# A minibinder at the surface of a nitrite reductase subunit

The target was the small subunit of nitrite reductase (NADH) from Micrococcales.

Target sequence: MTATLEMGPLAGGLAGAGTAAATHDAGTPAGASWRRICAVADLELAWGEAALVAGQQIALFRVGAAEVFAVANQDPATGAQVMARGILGSRGQRPTIASPLHKEVYDLESGTCFTSPELALATFGTRLVDGFVEVVL

Starting binder sequence: SQHILDEARELLRQAIDKHSKELLLRVIDYFRKKYKNDPKMMKKLEQLFRDFYNAYEHIEANR

The predicted pose of the binder on its target:
């Protein structure tokens, strides 16, 4: 799946998934709303996918069966829309994403850059509802 | 398979660091030829190629 995913009608339900499994919530800003993006089954483990959501390009990373992170697709160092091609890793128990261009490493939960404190990667809250990934923007 | 994608990323990044469109296209051609008979790998490689090519053009336009 190479194309940017658009927010639109969602394909069928996910059998047996039940209620929301995991969330990564950075808070819900005033005026923001949860938006359904895709089925969690559409995301391959450890392979990022870009989605265009309300004019914003975001990168989605599935790091576990029910664990998805959402960040800006824009590389903070270069402005290029390329973070979905970045390299997943960890520092201790913190999941990370490294820019494929500058190799700067960001905490996937906070967006804090470990190597350049002036850089930050925007993060967005996520949740899984009935097998679908939702992102708050 | 992960090491193939890691190698492609690194070579594409190096081409961008050198500001060399010729090198970028040669890296793309190399992986296309080498993995042309592996459609699952080629699908991922083509995602890399598209995004790195677009990143190259963005960076050059803002130099």
């Amino acid at each position: 799946m190479t194309a940017t995913l658009e927010m639109g009608p969602l394909a069928g339900g996910l059998a047996g998934a039940g209620t929301a499994a995991a969330t990564h919530d950075a808070g819900t800003p005033a005026g923001a709303s949860w938006r359904r993006i895709c089925a969690v089954a559409d995301l391959e483990l450890a392979w990022g996918e870009a989605a265009l959501v309300a004019g914003q390009q975001i990168a989605l990373f599935r790091v576990g069966a029910a664990e998805v992170f959402a960040v800006a697709n824009q590389d903070p160092a270069t402005g290029a829309q390329v973070m979905a091609r970045g390299i997943l890793g960890s520092r201790g128990q913190r999941p990370t994403i490294a820019s494929p261009l500058h190799k700067e490493v960001y905490d996937l939960e906070s967006g804090t850059c470990f190597t350049s404190p002036e850089l930050a990667l925007a993060t967005f809250g996520t949740r899984l509802v009935d097998g679908f990934v939702e992102v708050v923007l | 398979s992960q090491h193939i994608l890691d190698e492609a990323r690194e070579l594409l990044r190096q081409a961008i660091d050198k500001h060399s469109k010729e090198l970028l296209l040669r890296v793309i051609d190399y992986f296309r030829k080498k993995y042309k008979n592996d459609p699952k790998m080629m699908k991922k490689l083509e995602q890399l190629f598209r995004d790195f090519y677009n990143a190259y053009e963005h960076i050059e336009a803002n130099r």

The structures and outcomes here reflect how a computer model saw the interface; none was measured in a lab.

## Around the target's Arg85 and Leu101

Step 1 paired R13L on binder helix 1 with L48E on helix 3, and was predicted to weaken binding greatly. In the parent (the best design so far), Arg13 lay against the target's Leu101 and Lys103, and Leu48 against its Trp47 and Arg85. The variant could not be placed reliably on the target. Burying a charge at position 48 may have been costly, but either mutation could have been responsible.

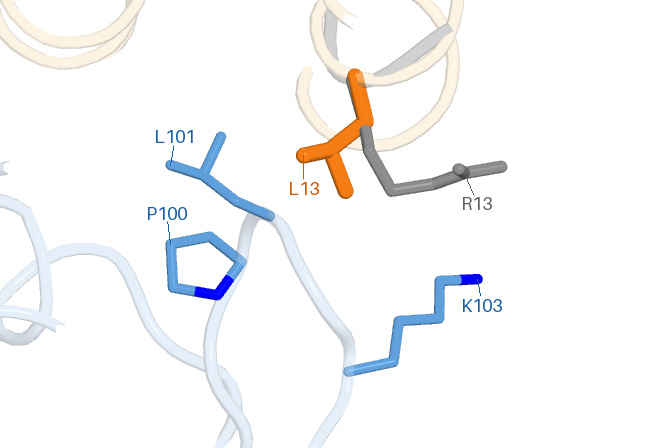
R13L overlaid on the parent's pose, with the old side chain in gray, the new one in orange and target residues Pro100, Leu101 and Lys103 in blue. Dashes in these pictures mark polar contacts in a single prediction; the text counts only contacts that most of the models share.

Step 2, D51E alone, was strongly disfavored by the calculation. The binder's Asp51 had rested against target Arg85 and formed a salt bridge with it. Glutamate kept the charge and added just one methylene group, yet no convincing complex emerged, suggesting that reach mattered here.

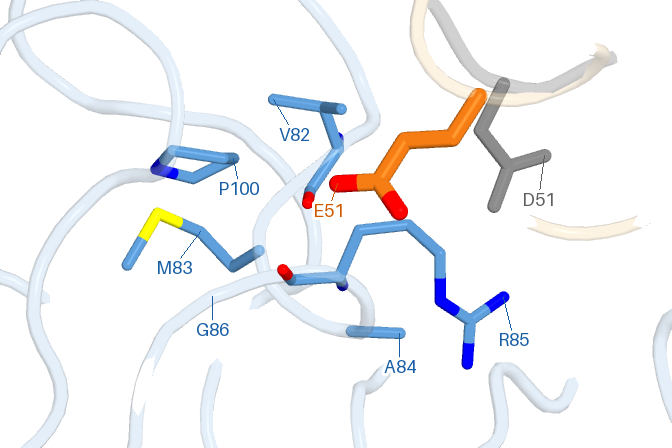
D51E laid onto the parent's pose, near target Val82, Arg85 and Pro100.

The combination of E10L, R13K and F52Y in step 3 was predicted to be very damaging. It removed the salt bridge from binder Glu10 to target Lys103, shortened the side chain at 13, and added a hydroxyl to a ring that had touched target Pro100 and Leu101. The binder's placement became uncertain, and the three effects could not be separated.

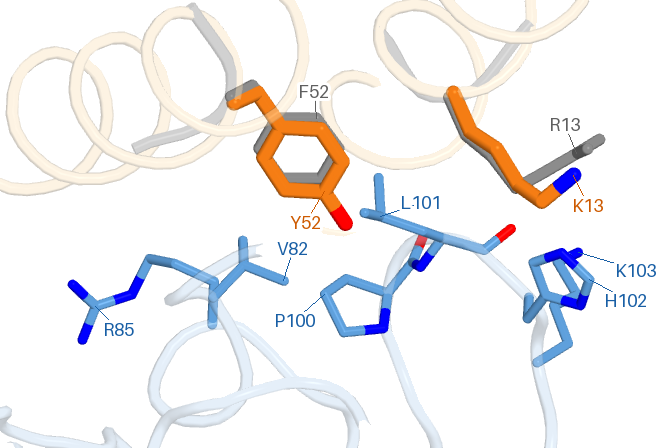
R13K and F52Y superimposed on the parent, beside target Pro100, Leu101 and Lys103.

Step 4 combined E10L with K43R and F52I, and predicted binding fell sharply. The binder's Lys43 had no regular partner on the target, so the likelier causes were the lost Glu10 salt bridge and the smaller, branched side chain at 52. There was no trustworthy bound structure to check this against.

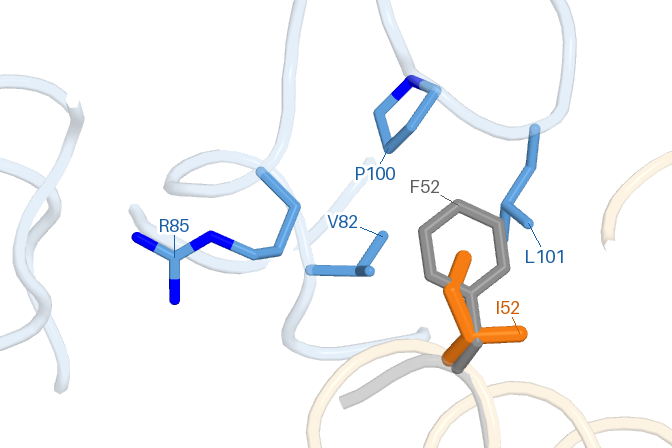
F52I in the parent's pose, with target Val82, Arg85, Pro100 and Leu101.

## The target's Glu44, Trp47 and Lys103

In step 5, the calculation heavily disfavored E10R, I16L and K44M together. The binder's Lys44 had paired with target Glu44 while lying along Trp47, whereas its Ile16 had only grazed target Leu101. Methionine removed the charge at 44, and arginine at 10 would be expected to repel target Lys103. Losing these ion pairs may explain why no clear binding mode appeared.

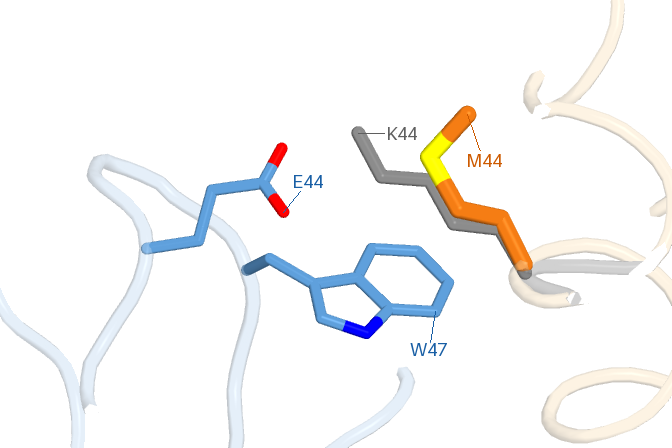
K44M overlaid on the parent, next to target Glu44 and Trp47.

Step 6, K44D with L48A, was predicted to weaken binding severely, and left the complex poorly defined. In the parent's arrangement, aspartate would face the like charge of target Glu44, while alanine would withdraw much of the nonpolar cover from target Trp47 and Arg85. Either might have been enough.

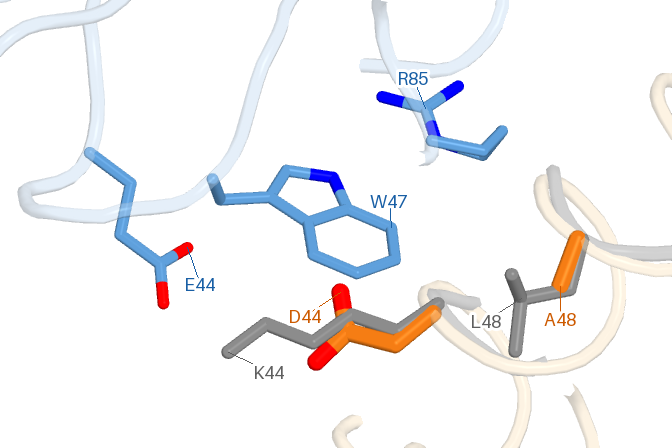
K44D and L48A laid onto the parent's pose, with target Glu44, Trp47 and Arg85.

E10L by itself, in step 7, was predicted to be highly damaging. Leucine favors helices but cannot replace the binder's salt bridge to target Lys103, and the model found no dependable fit. That charge pair probably helped hold helix 1 in position.

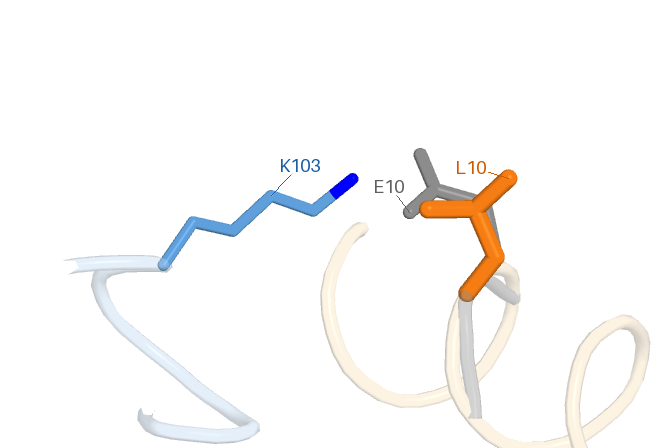
E10L superimposed on the parent, opposite target Lys103.

Step 8 isolated K44M, which was strongly disfavored by the calculation. Methionine resembles the hydrocarbon stem of lysine and could in principle still lie along target Trp47, but it offers target Glu44 no polar partner. The binder's position became uncertain, suggesting that nonpolar contact alone was insufficient here.

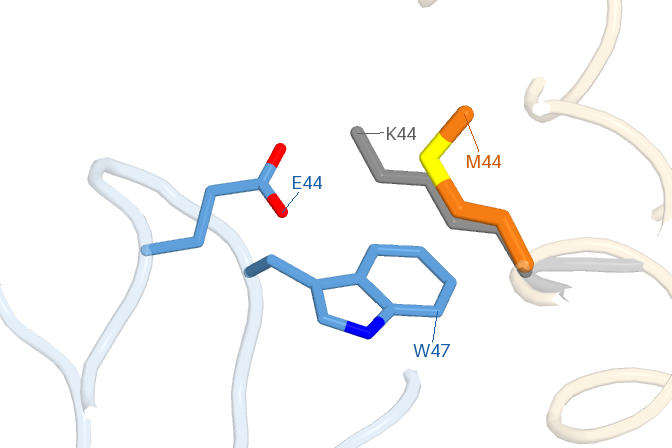
K44M in the parent's pose, alongside target Glu44 and Trp47.

With R13Q alone in step 9, predicted binding weakened greatly and no reliable complex formed. The binder's Arg13 had sat close to the positive charge of target Lys103, so a neutral residue might have seemed helpful. Apparently the long arginine's contact with target Leu101 and Lys103 outweighed any repulsion.

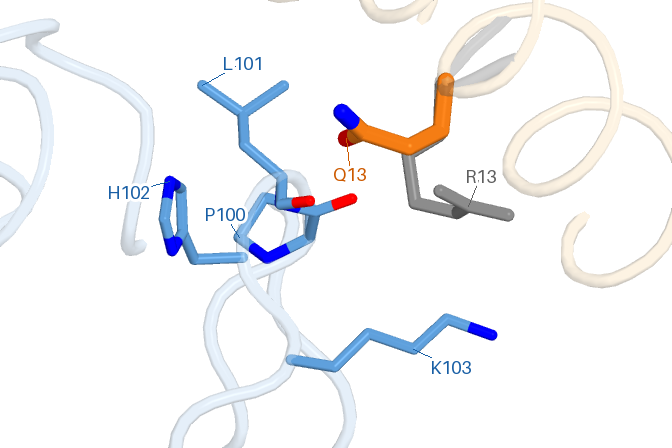
R13Q overlaid on the parent, near target Pro100, Leu101, His102 and Lys103.

## The target's Thr78–Ile87 stretch and its neighbors

Step 10 brought K43M and D51Q, a pair predicted to be very damaging. Binder position 43 had made no lasting contact, so suspicion fell on position 51, where glutamine was both longer than aspartate and unable to form a salt bridge with target Arg85. The variant's own contacts could not be determined.

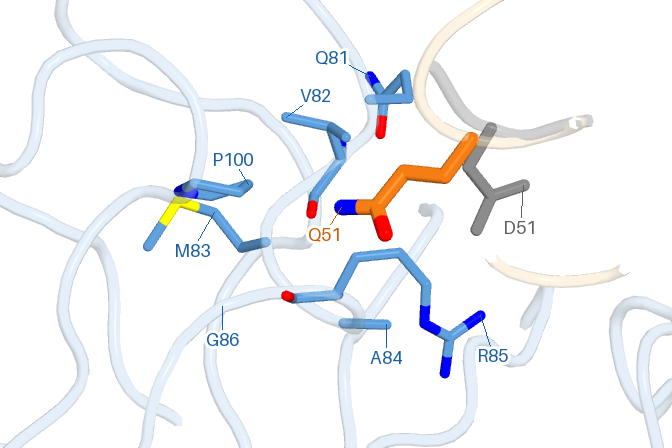
D51Q laid onto the parent's pose, with target Val82, Arg85 and Pro100.

The calculation strongly disfavored step 11, L5R with I59H. Near opposite ends of the binder's sequence, Leu5 had leaned on target Trp47 and Ile59 on target Thr78. Both replacements were more polar and may have spoiled those contacts, although the predicted complex was too uncertain to show how.

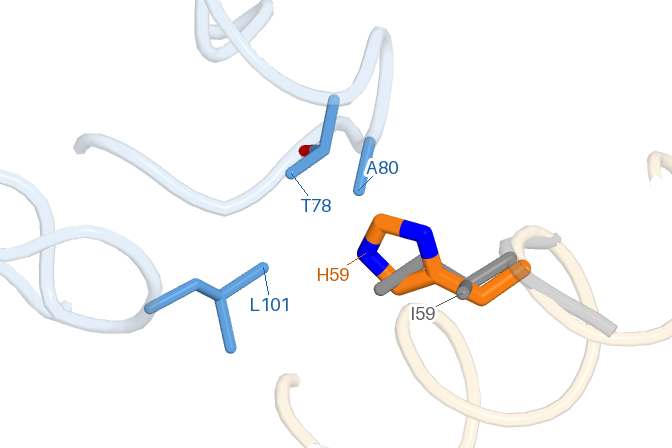
I59H superimposed on the parent, beside target Thr78, Ala80 and Leu101.

Step 12, R9I on helix 1, was predicted to strengthen binding. The binder's Arg9 had hydrogen-bonded to the backbone of target Arg85 and touched Ile87, whereas isoleucine only brushed target Arg85 and Pro100. These lighter contacts did not explain the gain, though a compact, uncharged side chain may have suited the neighborhood of Arg85. The R9I design became the parent.

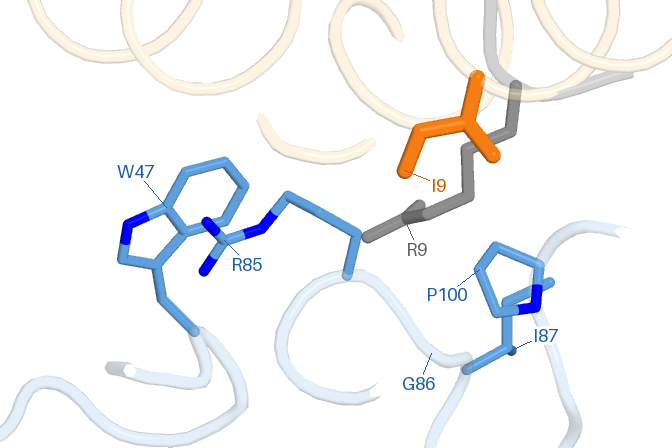
R9I among target residues Trp47, Arg85, Gly86, Ile87 and Pro100.

## The target's Pro100 loop and Glu44–Glu49 edge

In step 13, R13Q, D29E and F31Y together were predicted to weaken binding considerably. The binder's Gln13 gained a hydrogen bond to the backbone of target Leu101 and still touched that residue, but lost arginine's contacts with Pro100 and Lys103. Binder positions 29 and 31, on helix 2, had no consistent target contact before or after. Given step 9, R13Q was the likeliest cause.

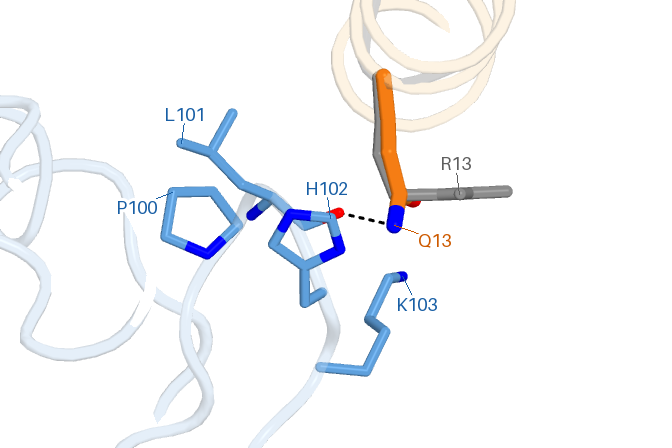
R13Q beside target Pro100, Leu101, His102 and Lys103.

Step 14 introduced D6Y, E22K and K44H, and the calculation favored the set. The binder shifted on the target, and its Tyr6 met target Ile87, where aspartate had made no persistent contact. Binder His44 stayed against target Trp47 and replaced the salt bridge to target Glu44 with a hydrogen bond, a polar link that methionine could not offer. Binder position 22 remained without a regular partner. No single mutation could be credited, and all three were carried forward.

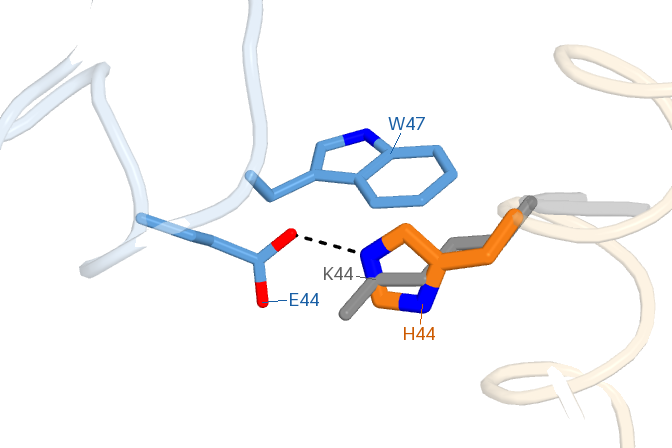
K44H next to target Glu44 and Trp47.

Q2L and F52M, in step 15, were predicted to be advantageous. The binder's Leu2 settled against target Ala46, which glutamine had only skimmed. Its Met52 kept the contacts with target Pro100 and Leu101 but gave up the one that the parent's phenylalanine made with Arg85.

Elsewhere, binder Tyr6 gained a hydrogen bond to the backbone of target Leu88, Ile9 reached target Ile87, and Ala55 met target Leu101, while Gln47 lost its close packing with target Trp47. The pair may have let the helices seat more snugly, and both mutations joined the parent.

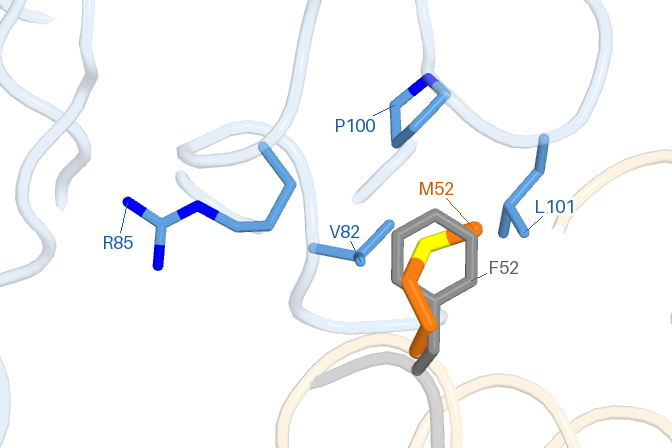
F52M with target Val82, Arg85, Pro100 and Leu101.

Step 16, A55Y on helix 3, was predicted to be highly damaging. The binder's small alanine had fitted against target Val82 and Leu101; tyrosine kept Leu101 but traded Val82 for Thr78 and Ala80. Although binder Lys40 gained a salt bridge to target Glu44, binder Leu2, Arg13 and Ile16 lost contact with target Ala46, Pro100 and Leu101, respectively. The bulky ring probably disturbed the seating of helix 1.

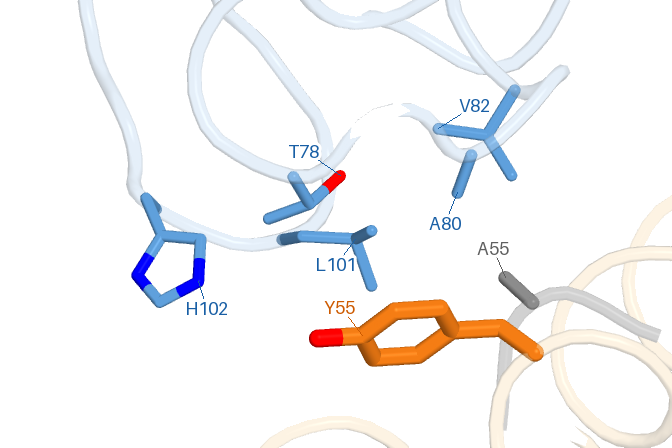
A55Y among target Thr78, Ala80, Val82 and Leu101.

Step 17 combined R13Q, Q47Y and the reversion M52F, and was strongly disfavored by the calculation. The binder's Gln47 had hydrogen-bonded to target Trp47 and Glu49, while tyrosine made only glancing contact with Trp47 and Arg85. Binder Gln13 hydrogen-bonded to the backbones of target Pro100 and Leu101 but lost arginine's packing with Pro100, and Phe52 retained methionine's partners. The binder also lost the bond from Tyr6 to target Leu88 and the contacts of Ile16 and Ile59 with target Leu101. These scattered losses could not be assigned to one mutation.

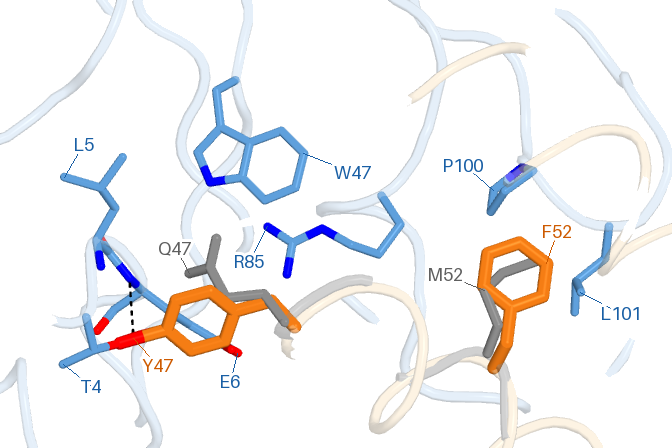
Q47Y and M52F near target Trp47, Arg85, Pro100 and Leu101.

## The whole interface

The best design came from step 15 and carried Q2L, D6Y, R9I, E22K, K44H and F52M. The calculation favored it by a wide margin over the start and modelled its interface with confidence.

Final binder sequence: SLHILYEAIELLRQAIDKHSKKLLLRVIDYFRKKYKNDPKMMKHLEQLFRDMYNAYEHIEANR

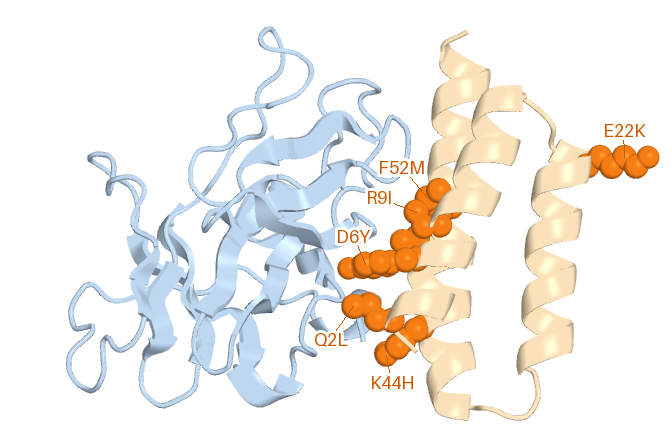
The final complex, with the target in pale blue, the binder in pale orange and side chains that differ from the start as orange spheres.

The predictions favored a binder whose helices 1 and 3 covered the target's nonpolar patches. Leucines at binder positions 2, 5 and 48 covered target Ala46 and Trp47, and Tyr6 and Ile9 met target Ile87. Binder Ile16, Met52, a small Ala55 and Ile59 gathered around target Leu101, alongside the long side chain of Arg13.

Around those patches, the favored design kept well-matched polar partners: glutamate at 10 for target Lys103, a short aspartate at 51 for target Arg85, and a side chain at 44 able to donate a hydrogen bond to target Glu44. Binder Gln47 hydrogen-bonded to target Trp47 and Glu49, and His58 to the backbone of target Thr78, though neither was tested alone.

The clearest things to avoid, by these predictions, were leucine at 10, glutamine at 13, methionine at 44, a longer acid at 51 and a bulky ring at 55.